# Fitting an antibody to an acidic and hydrophobic site on a PqqD family protein

A site that places hydrophobic helical residues beside loops rich in aspartate and glutamate poses two chemical problems at once. Nonpolar surface has to be covered by side chains of matching shape, while any carboxylate drawn out of water needs a new polar partner. Here the site belongs to an HPr-rel-A system PqqD family protein from Ornithinimicrobium, and the binder is an antibody Fv. All structures and outcomes come from computed models of the interface, and none has been checked by experiment.

Target sequence: MSGAGDAKEQTSTWQRDPAWGVADRPEEGDHGGRVYVAPLDTGIIHVLAGPAAVVCRGALAGHDVDAIREVAARELDVERDDVDPAAVRELLDELVSMGLLRRG

Starting design: VH: QVQLVQSGAEVKKPGASVKVSCKASGYTFTDHNMHWVRQAPGQRPEWMGWIGPDYGKTKYSQKFQDRVNLTRDTSASTVFMELINLRFEDTAIYYCIRGQQFDPWGQGTLVTVSS VL: EIVLTQSPLSLPVTLGQPASISCRSSQDLPPLFGFYYFNWFQQRPGQSPRRLIYKGSNLDSGVPDRFSGSGSGTDFTLRISRVEAEDIGVYYCMQAFSNPPTFGQGTRLEIK

Here is the predicted structure of the unmutated complex.
């Protein structure tokens, strides 16, 4: 039991909650583009920019934290070590708390 | 050592196009974005856009997005910047710059637009 | 887009004296994941710009330690503790927090 080679892989990834709409505009606005998100029931638009936009984009692409860091670094044109994994997790927790993301 | 070597100076008429090459060496070409910046005589540098190593992704300055095209040849470690519908105010030195904090810069390519 | 305003635009300095160049941003520049995407460049006559300072205060390899960078928010400063003849040129600040990346107007340093 213990030590089996391939334990069922826990996906530390995220998905959009289907109660939310998303429009990704990577070419708009500030560094990292913009991601527009809204609950379908209220239609109130939230605008994600900068680190929040690139982390959200990576999460919606199905990436885990390490892959989000790599994609964010390329999008923001910074070094991978500049993208603190704790800061990425904090942003992801905020996006889950607001209801946009579900843990996958 | 990291080097960015650009193609030679160009003289063009208004309405023409120019294509500047930038050959990279001394680092893993696919690990860095490549930026393009121009500097008109006596002016500050002005960012034009970048091209990424992943899937050829590009970002363009709003000012240039209708006239600039960035492409790459990964097998030759080379990036190309094409600017179309040239105007007199496009006279400038054009630089390629390795991403991740803008270092190093290429030697520059003077493009002169004159009638 | 973010406007960077340098002061002074012309800086005549006696050899061996300190020099200070200020760069002010039109908006607050919050750190990206805890760092400032803010650089200083030196452009000697007829040459490409050379990076001196990155991330606001990190001295680039091969740059003399008489150069230093500081600042946060809207106000950033480049200091030269003792100006040498080789320091003649134009100095630019740059931000890349927001697209497009933008540069200051430049400060021309000359020996008087």
């Amino acid at each position: 039991m213990s030590g089996a080679g391939d334990a069922k892989e826990q996906t530390s990834t995220w998905q959009r909650d289907p109660a939310w709409g998303v429009a990704d505009r990577p070419e708009e606005g500030d560094h990292g583009g913009r991601v527009y998100v809204a609950p379908l029931d209220t239609g109130i638009i939230h605008v994600l920019a900068g680190p929040a936009a690139v982390v959200c984009r990576g999460a919606l692409a199905g990436h885990d934290v390490d892959a989000i860091r790599e994609v964010a670094a390329r999008e923001l044109d910074v070094e991978r070590d500049d993208v603190d994994p704790a800061a990425v997790r904090e942003l992801l927790d905020e996006l889950v708390s607001m209801g946009l993301l579900r843990r996958g | 050592q990291v080097q960015l070597v650009q193609s030679g100076a160009e003289v063009k008429k208004p309405g023409a196009s120019v294509k500047v090459s930038c050959k990279a060496s001394g680092y893993t070409f696919t690990d860095h974005n490549m930026h393009w910046v121009r500097q008109a005589p006596g002016q500050r540098p002005e960012w034009m856009g970048w091209i990424g190593p992943d899937y050829g992704k590009t970002k363009y300055s709003q000012k240039f997005q209708d006239r600039v095209n960035l492409t790459r040849d990964t097998s030759a470690s080379t990036v190309f910047m094409e600017l179309i519908n040239l105007r007199f105010e496009d006279t400038a030195i054009y630089y390629c710059i390795r991403g991740q904090q803008f270092d190093p810069w290429g030697q520059g390519t003077l493009v002169t637009v004159s009638s | 887009e973010i406007v960077l305003t340098q002061s002074p635009l012309s800086l005549p300095v006696t050899l061996g004296q300190p020099a200070s160049i200020s760069c002010r941003s039109s908006q607050d520049l919050p750190p990206l994941f805890g760092f400032y995407y803010f650089n200083w460049f030196q452009q000697r006559p007829g040459q490409s710009p050379r990076r001196l300072i990155y991330k606001g205060s990190n001295l680039d390899s091969g740059v003399p330690d008489r150069f230093s960078g500081s600042g946060s928010g809207t106000d950033f400063t480049l200091r030269i503790s003792r100006v040498e003849a080789e320091d003649i040129g134009v100095y630019y600040c740059m931000q890349a927090f927001s697209n497009p990346p933008t540069f200051g107007q430049g400060t021309r340093l000359e020996i008087k």

Numbering is sequential along each chain and follows no antibody scheme. Binder residues are marked heavy or light, and each mutant is made from the running best and compared with it.

In the starting model, CDR-L1 supplies most of the nonpolar contact. Light L32 touches target P51, light F33 lies in a largely helical hydrophobic patch, light F35 rests against target V78 and D82, and light Y37 meets target H31 and V78. Around them, light K55 forms a salt bridge with target D82, and light S98 hydrogen-bonds to target D30. The backbones of light A96 and heavy Q100 bond to target H31 and D77, respectively.

## CDR-L1 against the target's loops

The binder is first altered by heavy T30F + light Y37W, and its predicted grip on the target loosens. Heavy T30 has no lasting target contact, whereas light Y37 lies against target H31 and V78, where an indole may be too bulky. The mutant cannot be placed reliably on the target, however, and neither swap can be singled out.

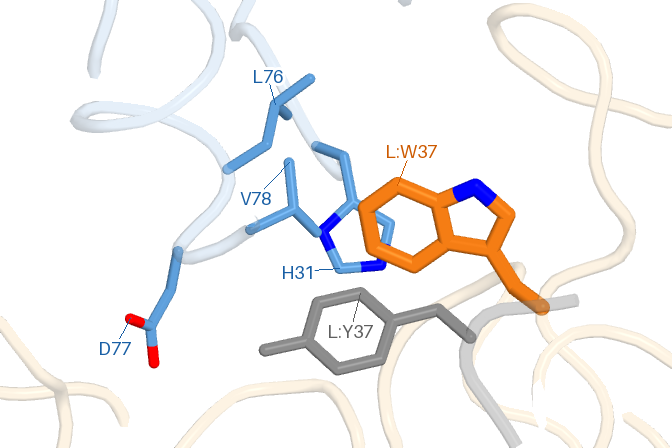
Light Y37W is shown near target H31, L76, D77 and V78, with the old side chain gray, the new one orange and the target's residues blue. These views use one predicted model apiece and draw its polar contacts as dashes; the text follows the consensus of the predictions, so the two can differ.

With light F35Y in place, predicted binding is weaker than for the running best. The swap adds only a hydroxyl to the ring beside target V78 and D82. No trustworthy arrangement of the complex emerges, so crowding or the cost of burying that hydroxyl remains a conjecture.

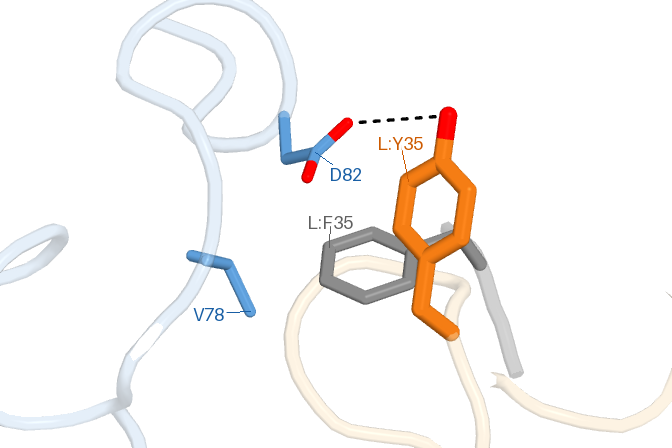
Light F35Y is shown beside target V78 and D82.

After light Y37F + light K55P, the binder is expected to hold the target more loosely than the running best does. Its new contacts are uncertain, but proline cannot reproduce the salt bridge from light K55 to target D82 and may also distort CDR-L2. This is a plausible cause, although the loss of the light Y37 hydroxyl is not tested separately. The starting design remains the running best.

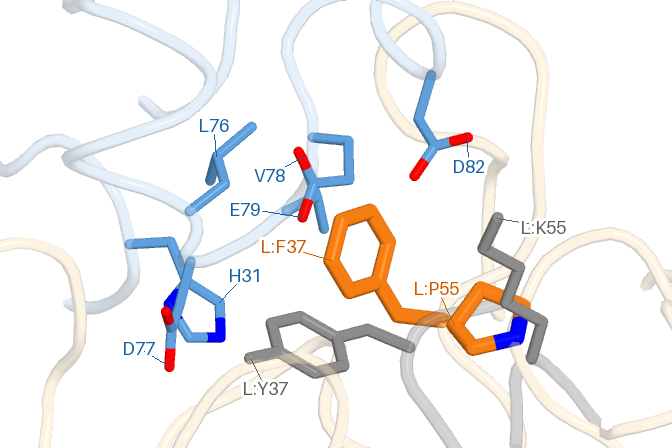
Light Y37F + light K55P appear with target H31, L76, D77, V78, E79 and D82.

## CDR-L1 at the helical patch and its edge

The swap light L32F is predicted to give far tighter binding than the running best, and it is carried forward. Leucine reaches only target P51, while phenylalanine also meets target H31, G50 and L76. The broad ring probably fills space between loop and helix that leucine leaves open. Nearby, light K55 gains contact with target V78, and light F33 loses target A87.

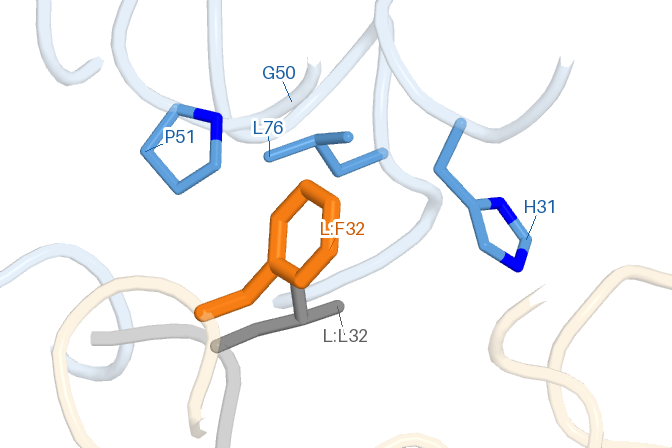
Light L32F is shown among target H31, G50, P51 and L76.

Following light F33V, the modelled complex is far less stable. Phenylalanine spans target P51, V55, L76, V83, V88 and L91, and the valine mutant has no dependable placement. A short side chain branched next to the backbone presumably cannot reach far enough into this patch.

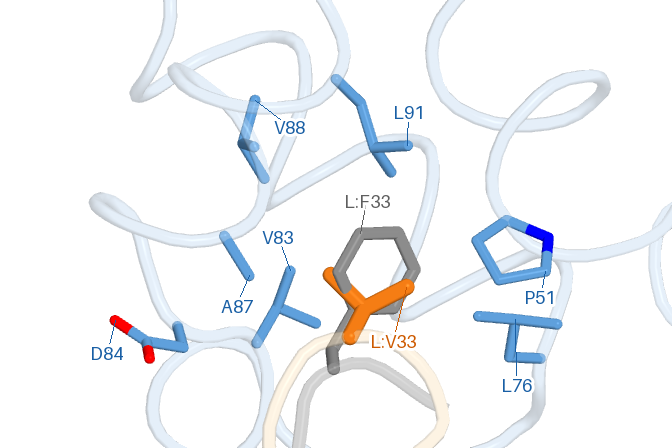
Light F33V appears with target P51, L76, V83, D84, A87, V88 and L91.

Carrying light F33L, the binder is predicted to attach more firmly, and this mutant becomes the running best. Leucine keeps target P51, V55 and V83, gives up target L76, V88 and L91, and gains target V54 and A87. Its backbone also hydrogen-bonds to that of target D84. Leucine may be long enough to occupy the patch yet compact enough to let the main chains approach.

The interface adjusts elsewhere too. Light F32 reaches target V54 and heavy K57 bonds to the backbone of target E27, while light Y37 loses a bond to the backbone of target L76.

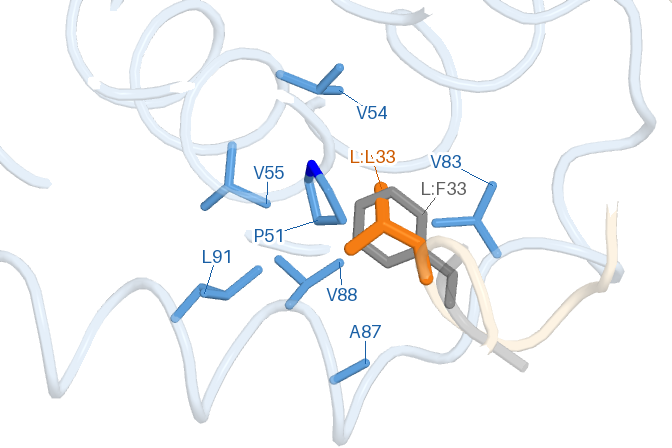
Light F33L is shown with target P51, V54, V55, V83, A87, V88 and L91.

The binder is next altered by light F35M + light Y37V, which greatly loosens its computed grip. Methionine retains target V78 and D82 and exchanges target L76 for V83. Valine makes no persistent contact, whereas tyrosine both touches and hydrogen-bonds to target H31. Loss of that ring is a likely cost, though the paired swaps leave the cause open.

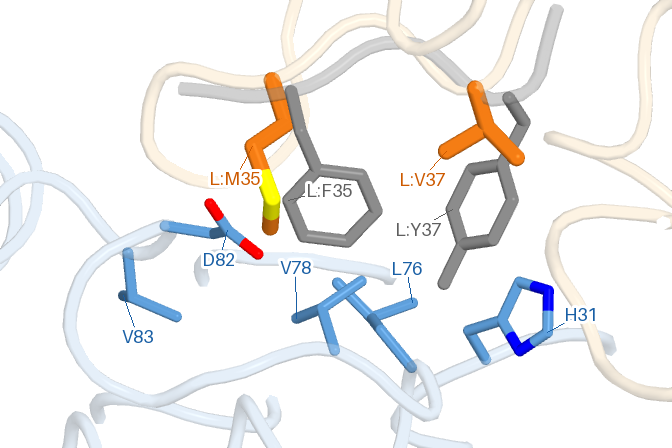
Light F35M + light Y37V appear near target H31, L76, V78, D82 and V83.

## CDR-L3 and CDR-H3 at the acidic loops

With light N99Y + light P101H in place, predicted binding is stronger than for the running best, and both swaps are kept. Light Y99 preserves the backbone hydrogen bond to target D30 and lies against that residue, in place of asparagine's side-chain bond. Light H101 just grazes target H31, where proline has no regular contact. Light Y37 also regains its bond to the backbone of target L76, although the heavy chain loses bonds to target E27 and E75. Better coverage of the loop may explain the gain, but neither swap can claim it alone.

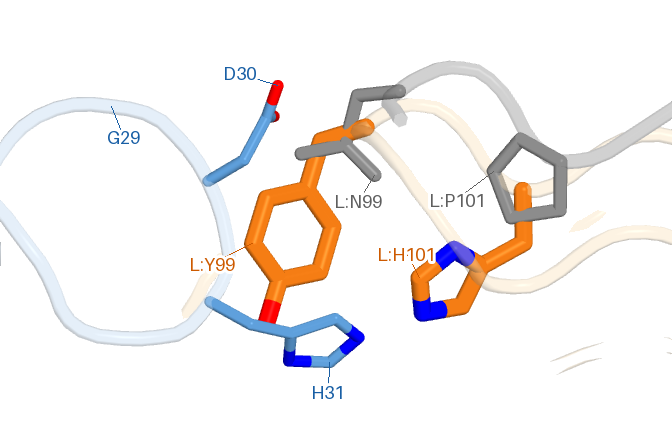
Light N99Y + light P101H are shown beside target G29, D30 and H31.

After heavy Q100R, the modelled binder holds on more loosely than the running best. Glutamine touches target H31 and D77, hydrogen-bonding to the former and, through its backbone, to the latter. Arginine keeps only a contact with target H31. A positive charge might seem suited to this acidic region, but the longer side chain apparently disrupts the local fit, and no salt bridge forms in return.

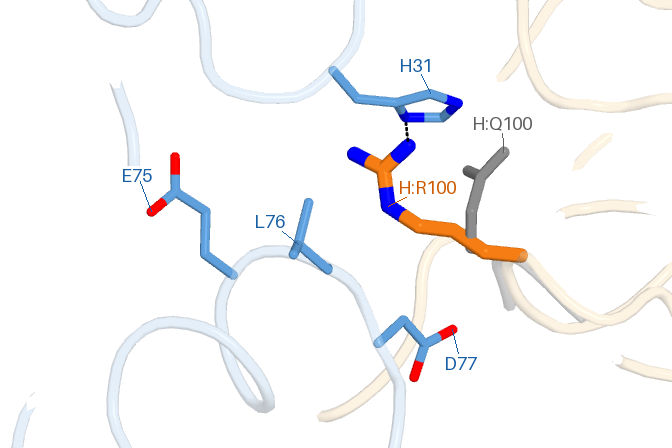
Heavy Q100R appears with target H31, E75, L76 and D77.

## The light chain around target D30 and H31

For light F32A, the prediction is much looser binding than for the running best. The ring contacts target H31, G50, P51, V54 and L76, whereas alanine only brushes target P51. The swap probably leaves a gap that the contacts gained by light L33 and light Y99 cannot offset.

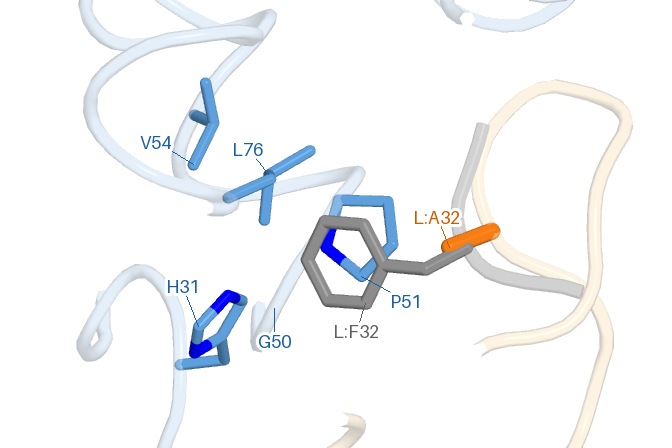
Light F32A is shown among target H31, G50, P51, V54 and L76.

Following light S98D, the complex is computed to be far less stable. Serine sits against target D30, so aspartate brings negative charges close together. Their repulsion is the likely cause, and it may also explain why light Y99 loses its backbone bond to target D30.

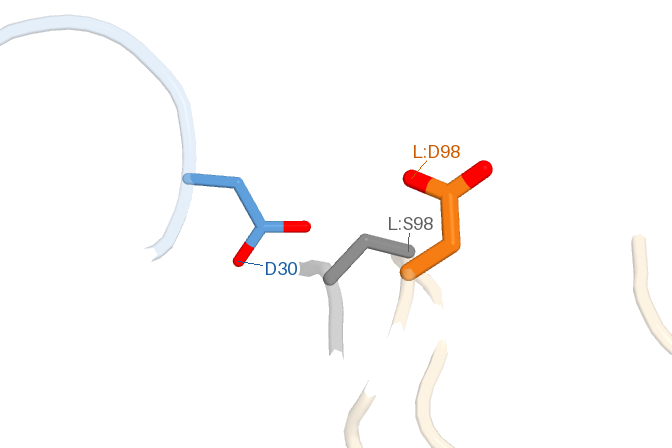
Light S98D is shown beside target D30.

## Across the light-chain face

Carrying light L33I + light Y37W, the binder is expected to attach far less firmly. Isoleucine keeps the backbone bond to target D84 and trades target V55 for A87. Tryptophan still meets target H31 and L76 but lacks tyrosine's bond to the latter's backbone. Light F35 loses target L76, while heavy N33 and light Y99 gain hydrogen bonds. These mixed changes do not readily explain so large a decline.

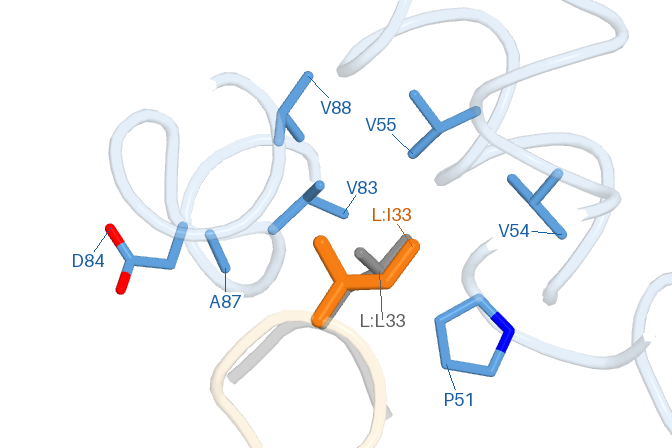
Light L33I appears with target P51, V54, V55, V83, D84, A87 and V88.

Light L33F + light Y99N restore two starting residues, and the predicted grip is thereby loosened. Phenylalanine reaches more of the patch, including target V88 and L91, but the backbone bond to target D84 disappears. Asparagine hardly reaches target D30, and the backbone bond there is also lost. The wider nonpolar contact seems not to repay these losses, although the swaps cannot be weighed separately.

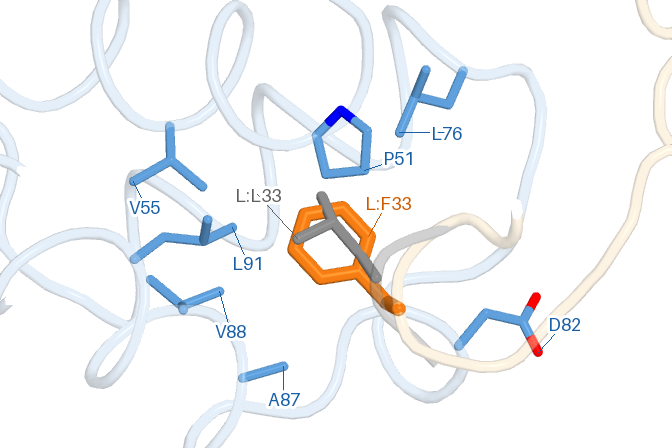
Light L33F is shown with target P51, V55, L76, D82, A87, V88 and L91.

With light F32L + light Y99F in place, modelled binding is far weaker than for the running best. Leucine withdraws to target P51 alone, whereas light F99 keeps the backbone bond and contact with target D30 and adds target H31. The loss of light F32 is the more likely cause, given the single swaps already made at that position.

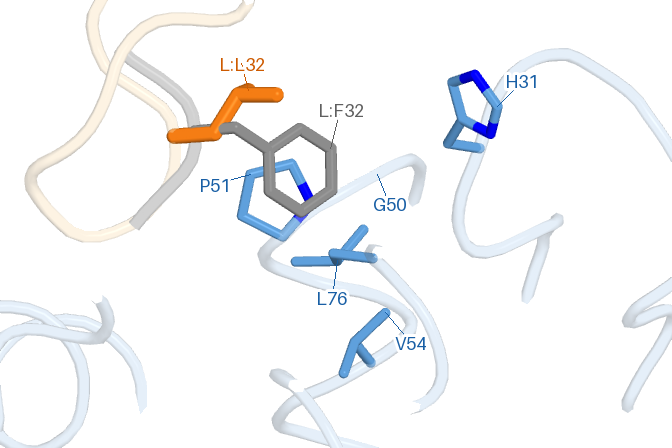
Light F32L appears among target H31, G50, P51, V54 and L76.

After light Y37E + light Y99R, the binder is predicted to hold on far more loosely. Glutamate replaces a ring lying against target H31 and L76, and arginine replaces one beside target D30. The mutant has no reliable bound model. Burying a carboxylate near leucine on an acidic surface could be costly, but either swap may contribute.

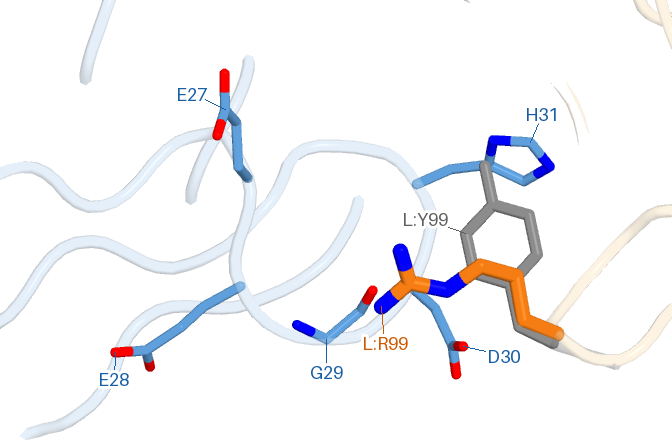
Light Y99R, with the mutant laid onto the earlier design's pose, is shown near target E27, E28, G29, D30 and H31.

For light F35I + light Y37F, the prediction is tighter binding than for the running best, and both swaps are kept. Isoleucine holds target V78 and D82 but releases target L76. Phenylalanine forgoes the hydrogen bond to the backbone of target L76, while keeping contact with target H31 and L76 and adding target V78. Heavy Q100 no longer lies against target H31. The new side chains may share the nonpolar surface more comfortably, though neither is tested alone. The result also points toward light K55P as the liability in the earlier mutant containing light Y37F.

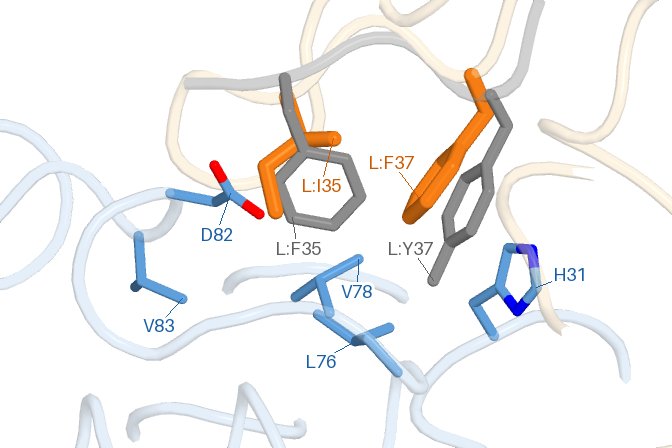
Light F35I + light Y37F appear with target H31, L76, V78, D82 and V83.

## The interface as a whole

The best design overall carries light L32F + F33L + F35I + Y37F + N99Y + P101H, with the heavy chain unchanged. Its predicted binding is far stronger than that of the starting design, and its interface is modelled with confidence.

Final design: VH: QVQLVQSGAEVKKPGASVKVSCKASGYTFTDHNMHWVRQAPGQRPEWMGWIGPDYGKTKYSQKFQDRVNLTRDTSASTVFMELINLRFEDTAIYYCIRGQQFDPWGQGTLVTVSS VL: EIVLTQSPLSLPVTLGQPASISCRSSQDLPPFLGIYFFNWFQQRPGQSPRRLIYKGSNLDSGVPDRFSGSGSGTDFTLRISRVEAEDIGVYYCMQAFSYPHTFGQGTRLEIK

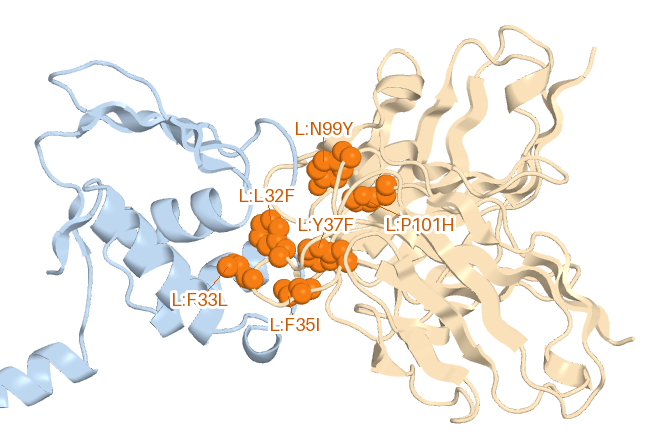
The whole final complex is shown with the target pale blue, the binder pale orange and the side chains that differ from the start as orange spheres.

The predictions favor a hydrophobic CDR-L1 whose side chains are sized position by position. Light 32 does best with phenylalanine, which bridges target H31, P51 and L76 as leucine and alanine do not. Light 33 prefers leucine to both phenylalanine and valine, apparently because it combines nonpolar contact with a backbone bond to target D84. Light I35 and light F37 are favored as a pair around target V78, as are light Y99 and light H101 by the loop bearing target D30 and H31.

Around this core, the favored design gives the target's acids polar partners. Light K55 and heavy K57 form salt bridges with target D82 and E27, respectively, and heavy K59 bonds to the backbone of target E27 and G29. Heavy H32, N33 and Q100 hydrogen-bond to target D77, while the small, neutral light S98 and the backbone of light Y99 serve target D30.

The predictions argue against an acid at light 98, tyrosine at light 35 and arginine at heavy 100. Less certainly, because these swaps never appear alone, they disfavor proline at light 55 and tryptophan, valine or glutamate at light 37. The modelled target rewards nonpolar contact that fits closely and leaves the surrounding backbone hydrogen bonds in place.